Swapping side chains on a nanobody against haloalkane dehalogenase

The surface that this nanobody covers on bacterial haloalkane dehalogenase brings together an exposed strand bearing a histidine and a tyrosine, a pair of positively charged arginines, and a loop rich in hydrogen-bonding groups. Every structure and binding effect described here comes from computation, and none has been measured.

The target sequence is: MTQPGDAQVHYRTIDIDGVSVFYREAGPKNAPTLLLLHGFPSSSRMFNPLFQRLANRYHLIAPDYPGFGNSAAPPPTQFDYTFDHLAQVVDAFTVKLGLSHYVMFMQTMAARSASGWRLRTRSVSMR

The starting nanobody, 124 residues long, is: DVQLVESGGGLVQPGGSLRLSCAYSGSISGLLYIDWYRQAPGKERELVAGINMIRISYADSTNYADSVKGRFTISRDSAKNTVYLQMNSLKPEDTAVYYCNAEALQGGSGYYYWGQGTQVTVSS

Residues are numbered sequentially along each chain, without an antibody numbering scheme. CDR1, CDR2 and CDR3 are the binder's three variable loops, and each step makes one swap in the best design so far.

Q: How does Y33E, in the binder's CDR1, change binding to the target?

A: It is predicted to erode binding severely. Binder Y33 rests against target R45 and N70 and forms a hydrogen bond with N70. With glutamate there, the binder has no reliable placement on the target. A negative charge might seem a natural partner for an arginine, but glutamate is shorter than tyrosine and lacks its flat ring, so it probably cannot replace the packing. The starting design stays.

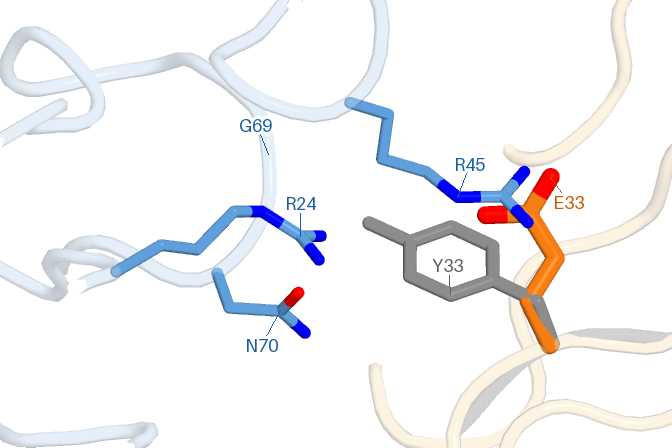
Y33E laid onto the earlier pose near target R45 and N70, with the old side chain gray, the new one orange and the target's residues blue. Dashes in these pictures mark polar contacts in a single prediction; some don't hold up in repeat predictions, and the text doesn't count them.

Q: What is the expected binding outcome of Y33L?

A: Probably much diminished binding. The modelled binder adopts a different pose, in which L33 lies against target L54, R57 and Y58 instead of R45 and N70. Leucine is hydrophobic but has neither a ring nor a hydroxyl, which suggests that a greasy side chain alone cannot hold the original arrangement.

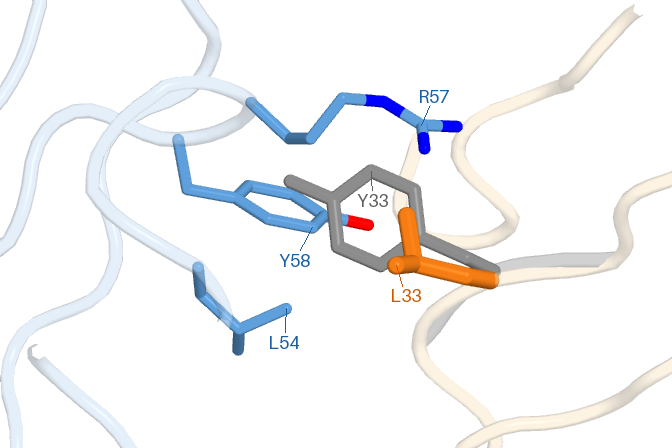
Y33L with the old binder laid onto the new pose, beside target L54, R57 and Y58.

Q: After the G110I swap in CDR3, does binding to the target go down?

A: Yes, predicted binding goes down a long way. The backbone of binder G110 forms a hydrogen bond with the backbone of target V9, and the isoleucine variant finds no dependable pose. Glycine allows a close approach and backbone angles that other residues resist, so a bulky, branched side chain may prevent this pairing.

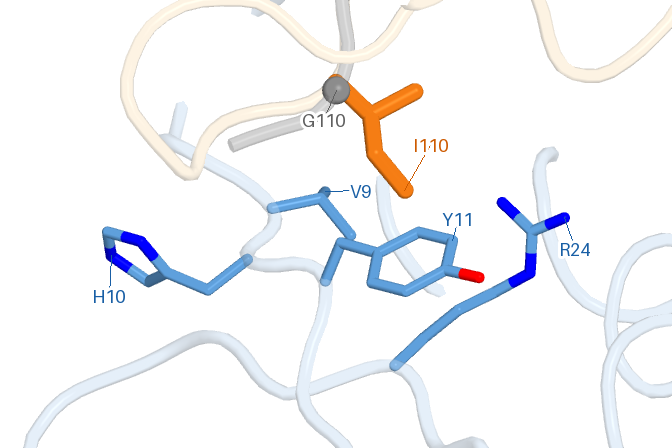
G110I beside target V9, H10, Y11 and R24.

Q: Does I54F, in CDR2, make the binder–target association less stable?

A: Yes, the computed association becomes far less stable. Binder I54 only grazes target N70, and phenylalanine does the same, so the contacts do not explain the loss. One possibility is that the larger ring disturbs the shape of the loop.

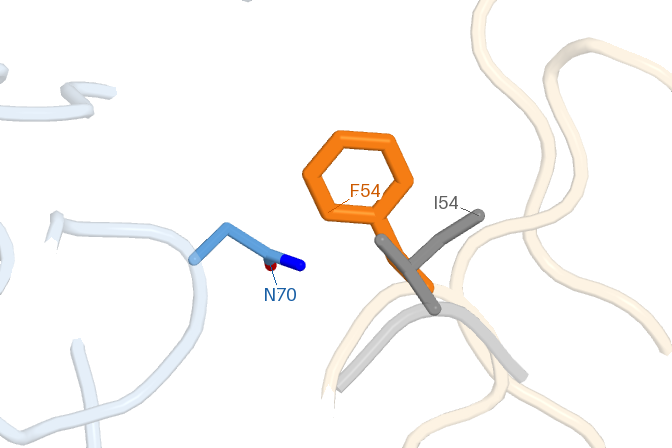
I54F beside target N70.

Q: Is the N52S variant, also altered in CDR2, going to bind the target worse?

A: Yes, far worse in the prediction. Binder N52 makes only glancing contact with target G69 and N70, yet serine leaves the binder without a trustworthy pose. Such light contacts hardly account for so large an effect. Asparagine may support the loop, or offer a polar reach that the shorter serine lacks.

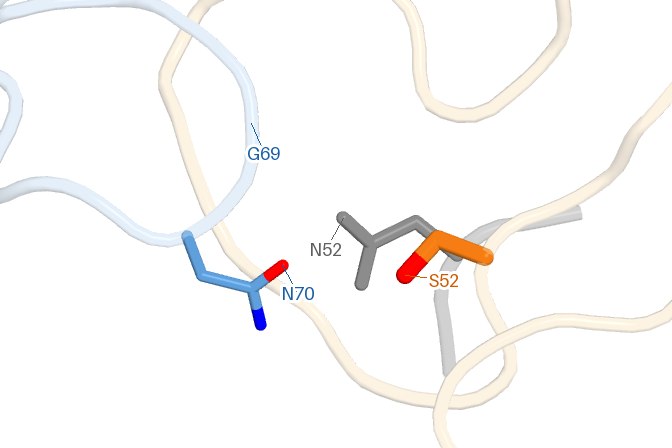
N52S beside target G69 and N70.

Q: Relative to the best design so far, would L32I in CDR1 be expected to raise or lower binding?

A: Lower it, most likely, and by a lot. Binder L32 sits against the ring of target Y11, whereas the variant cannot be placed with confidence. Isoleucine has the same atoms as leucine but branches closer to the backbone, so the position seems to depend on shape as well as hydrophobicity.

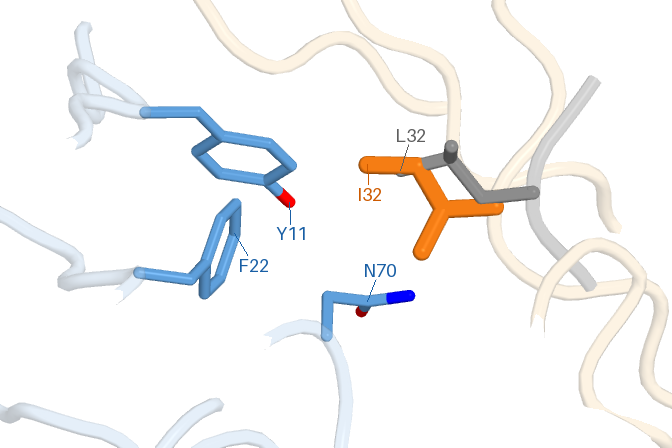
L32I beside target Y11, F22 and N70.

Q: Briefly, what does Y112D in CDR3 do to binding?

A: It sharply erodes predicted binding. Binder Y112 makes a hydrogen bond to target N48, on a helix, and no convincing complex emerges with aspartate. Aspartate can accept hydrogen bonds too, but it is probably too short to span the same gap.

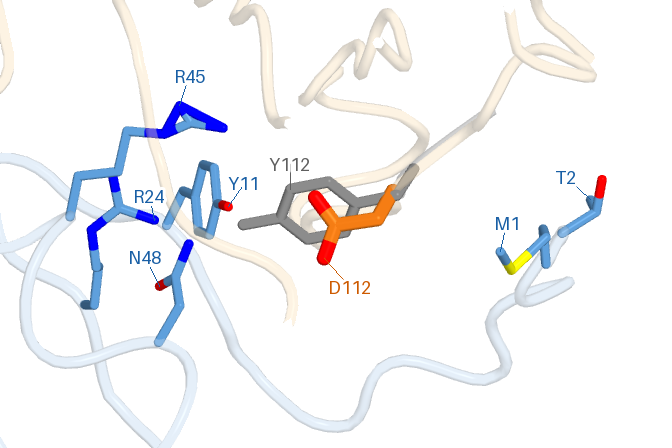
Y112D with target Y11, R24, R45 and N48 among the residues drawn.

Q: What outcome is expected from D35W in CDR1?

A: Probably a large drop in binding. Binder D35 forms a salt bridge with target R45, and the tryptophan variant has no well-defined pose. The swap removes the complementary charge and adds the largest side chain of all, and either could be responsible.

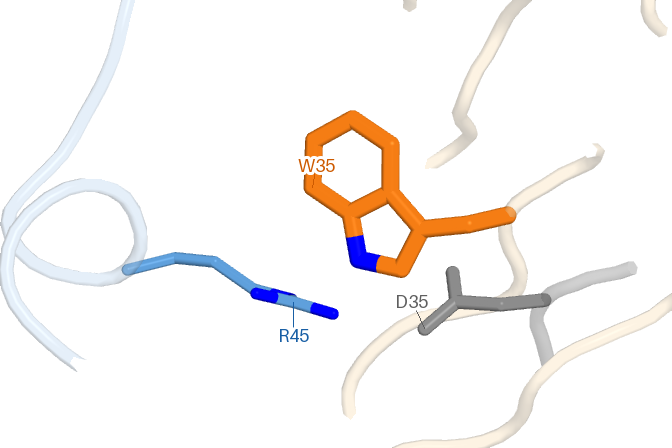
D35W beside target R45.

Q: After the S109Y swap in CDR3, does binding go down?

A: No, it is predicted to go up instead. Binder S109 makes a hydrogen bond to target H10. Tyrosine also bonds to H10, and in addition lies against both Q8 and H10 of the target. The gain plausibly comes from keeping a polar contact while a ring covers surface that serine is too small to reach. S109Y is carried forward.

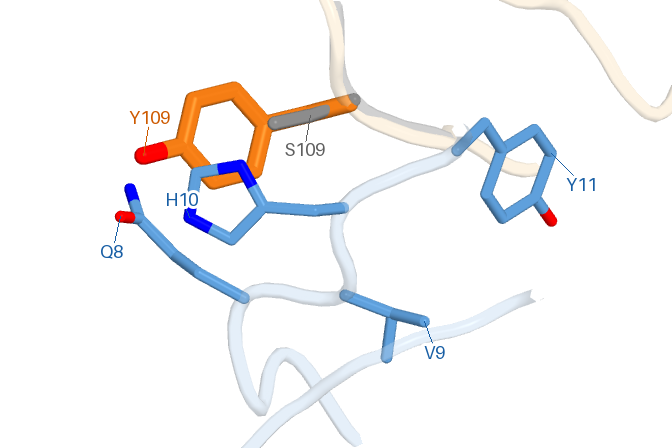
S109Y beside target Q8, V9, H10 and Y11.

Q: With S109Y in place, does Y33N make the association less stable?

A: Yes, the modelled association is much less stable, and the pose becomes uncertain. Asparagine retains the ability to form hydrogen bonds, but lacks the length and the ring with which binder Y33 meets target R45 and N70. Polarity alone appears to serve no better here than hydrophobicity alone.

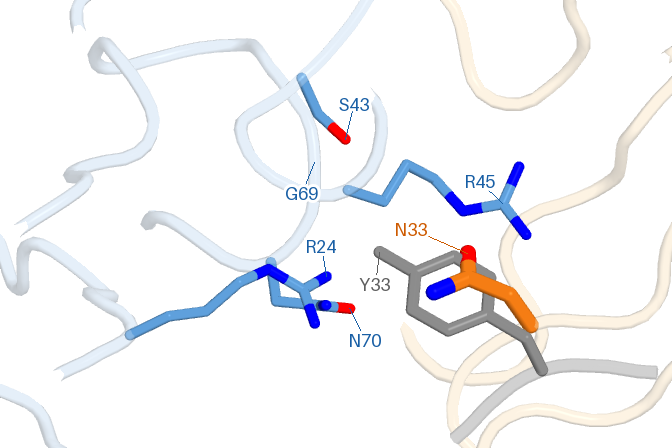
Y33N beside target R24, S43, R45, G69 and N70.

Q: Is the I54L variant going to bind the target worse?

A: No, it is expected to bind about equally. The faint touch between binder I54 and target N70 gives way to no persistent contact, which suggests that it contributes little. The swap is not kept.

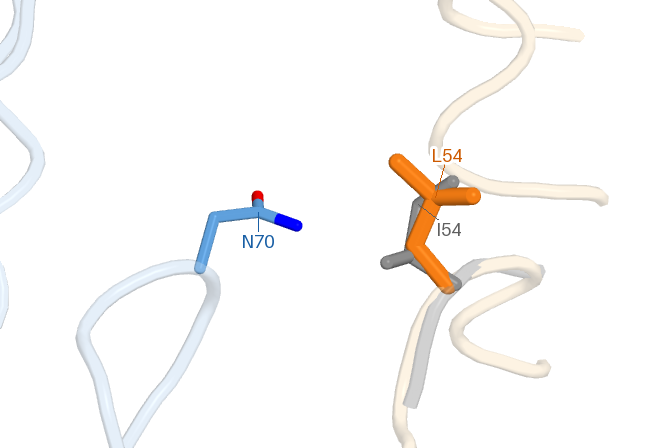
I54L beside target N70.

Q: Would E103V in CDR3 be expected to raise or lower binding?

A: Lower it greatly, most likely. Binder E103 forms salt bridges with target R24 and R45, and both leans on target Y11 and hydrogen-bonds to it. It thus ties the strand and the arginine pair together. Valine, short and uncharged, can make none of these polar bonds, a likely reason why the variant lacks a reliable pose.

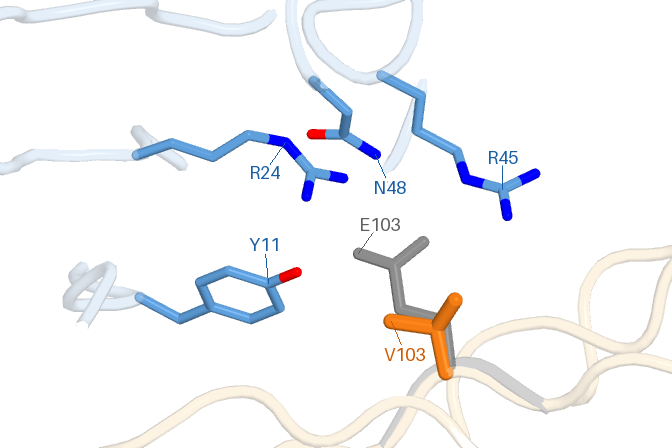
E103V laid onto the earlier pose near target Y11, R24, R45 and N48.

Q: How does Y33R change binding?

A: It is predicted to erode binding badly. Where binder Y33 fits against target R45 and N70, arginine yields no settled arrangement. It would bring a positive charge up to target R45, so repulsion may add to the cost of losing the ring.

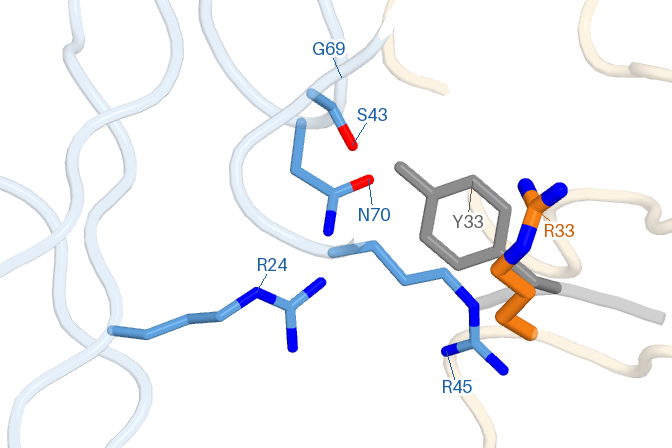
Y33R beside target R24, S43, R45, G69 and N70.

Q: What is the expected outcome of D35W now that the binder carries S109Y?

A: Probably much diminished binding, as before. Binder D35 gives up its salt bridge with target R45, and again no credible pose is found. The added packing at binder Y109 apparently cannot compensate.

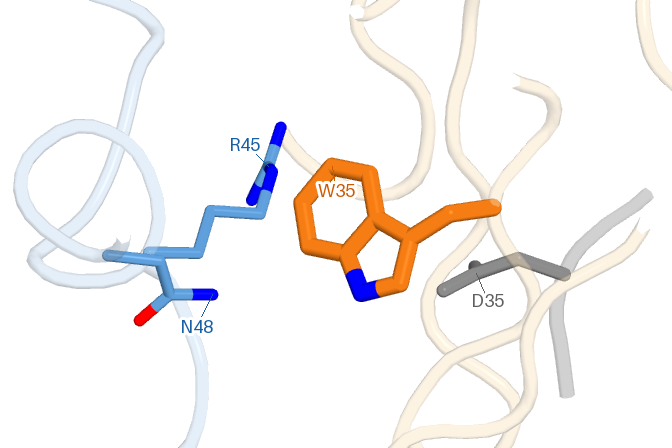
D35W beside target R45 and N48.

Q: After the G110A swap, does binding go down?

A: Yes, computed binding falls steeply. The backbone bond from binder G110 to target V9 is replaced by an uncertain pose. Alanine adds just a methyl group yet fails as isoleucine does, which points to a need for glycine itself, whether for its small size or its backbone freedom.

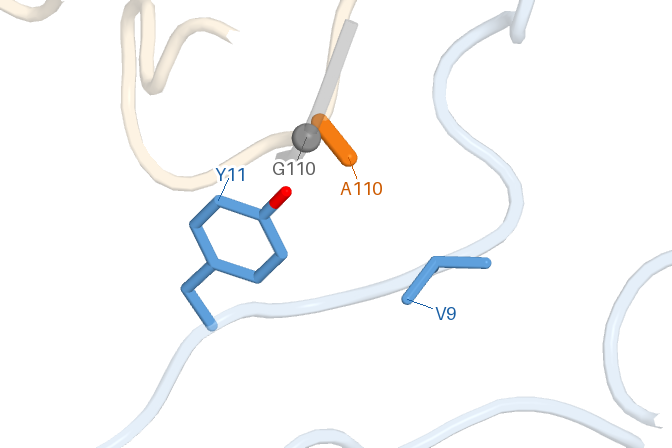
G110A beside target V9 and Y11.

Q: Does I54G make the association less stable?

A: No, it is predicted to become more stable. Binder I54 merely brushes target N70 and glycine makes no lasting target contact, so direct contacts do not explain the gain. With phenylalanine far worse, leucine level and glycine better, a reasonable inference is that less bulk here lets CDR2 settle more comfortably against the target. I54G is carried forward alongside S109Y.

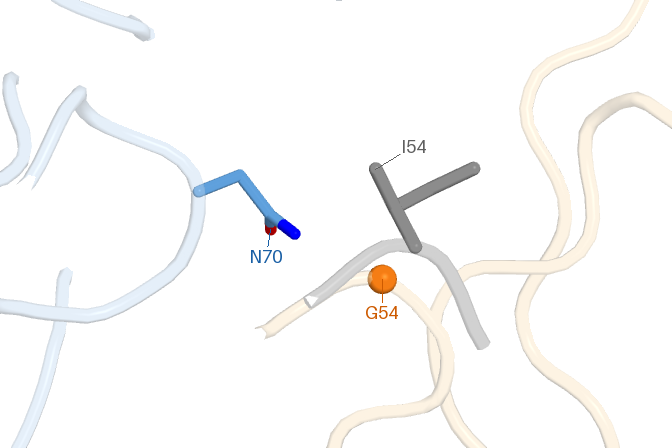
I54G beside target N70.

Q: On the I54G/S109Y design, is the Y33E variant going to bind worse?

A: Yes, far worse by prediction. Binder E33 does form a salt bridge with target R45, but the tyrosine's packing and its bond to target N70 are gone, and the pose shifts. Binder N52 gains a hydrogen bond to target N70, while binder R55 loses its bonds to the backbone of target F68 and S71. An attractive new charge pair seems not to repay what is lost around it.

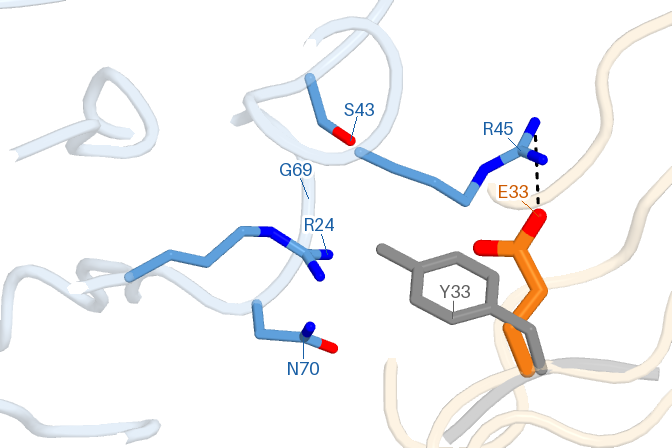
Y33E beside target R24, S43, R45, G69 and N70.

Q: Relative to the same design, would Y33R be expected to raise or lower binding?

A: Lower it, most likely by a wide margin. Binder R33 lies against target R45, putting like charges close together, and the pose moves. Binder Y112 picks up a hydrogen bond to target Y11, but binder N52 loses its bond to the backbone of target G69, and binder R55 loses those to the backbone of target F68 and G69. A swap in CDR1 can evidently loosen the modelled grip of CDR2, and tyrosine stays.

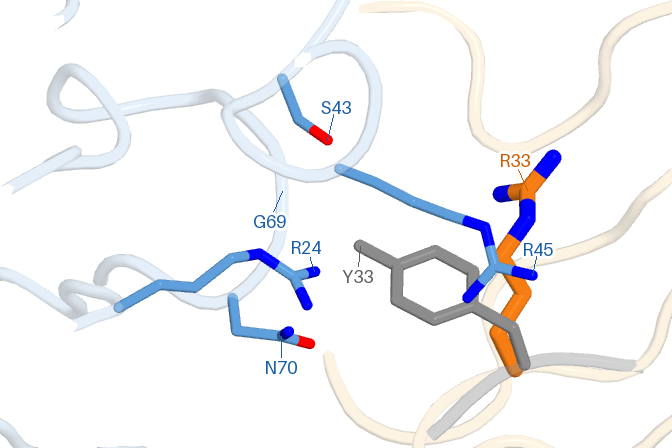
Y33R near target R24, S43, R45, G69 and N70.

The best design overall is I54G/S109Y, which is predicted to bind far better than the start and has a confidently modelled interface. Its sequence is: DVQLVESGGGLVQPGGSLRLSCAYSGSISGLLYIDWYRQAPGKERELVAGINMGRISYADSTNYADSVKGRFTISRDSAKNTVYLQMNSLKPEDTAVYYCNAEALQGGYGYYYWGQGTQVTVSS

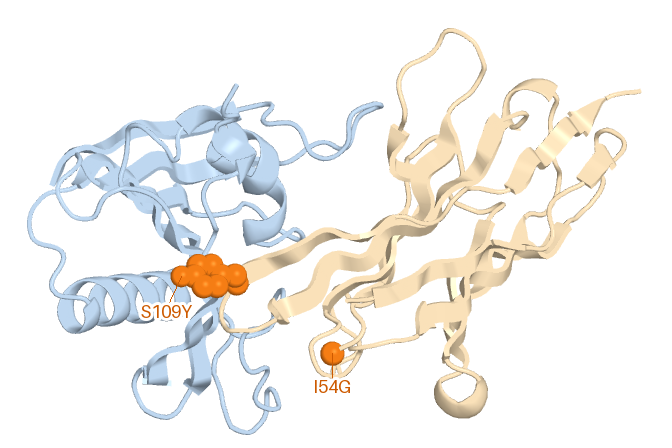
The whole final complex, with the target pale blue, the binder pale orange and the I54G/S109Y positions as orange spheres.

The predictions favor a binder that meets the target's arginines with acids: binder E103 for target R24 and R45, and binder D35 for R45. Beside them they favor tyrosine at binder position 33, lying against target R45 and bonding to N70. The acidic, basic, aliphatic and small polar replacements tried there all fare far worse.

Along the target's strand, they favor binder L32 and L105 against target Y11, and backbone bonds from binder G108 and G110 to target Y11 and V9, although L105 and G108 are never varied. Tyrosine suits binder position 109, where it covers target Q8 and H10, and position 112, where it reaches target N48.

At the target's loop, the favored design bonds to the backbone of G69 through binder N52, and to that of F68, G69 and S71 through binder R55, with glycine at binder position 54. Its framework also meets target A114 through E46, and target R112 through L47 and N63, though no step tests these contacts. The predictions argue against removing the binder's acids at 35 and 103, placing a positive charge beside target R45, shortening binder N52 or Y112, changing the branching at binder position 32, putting a large ring at 54, or adding even a small side chain at 110.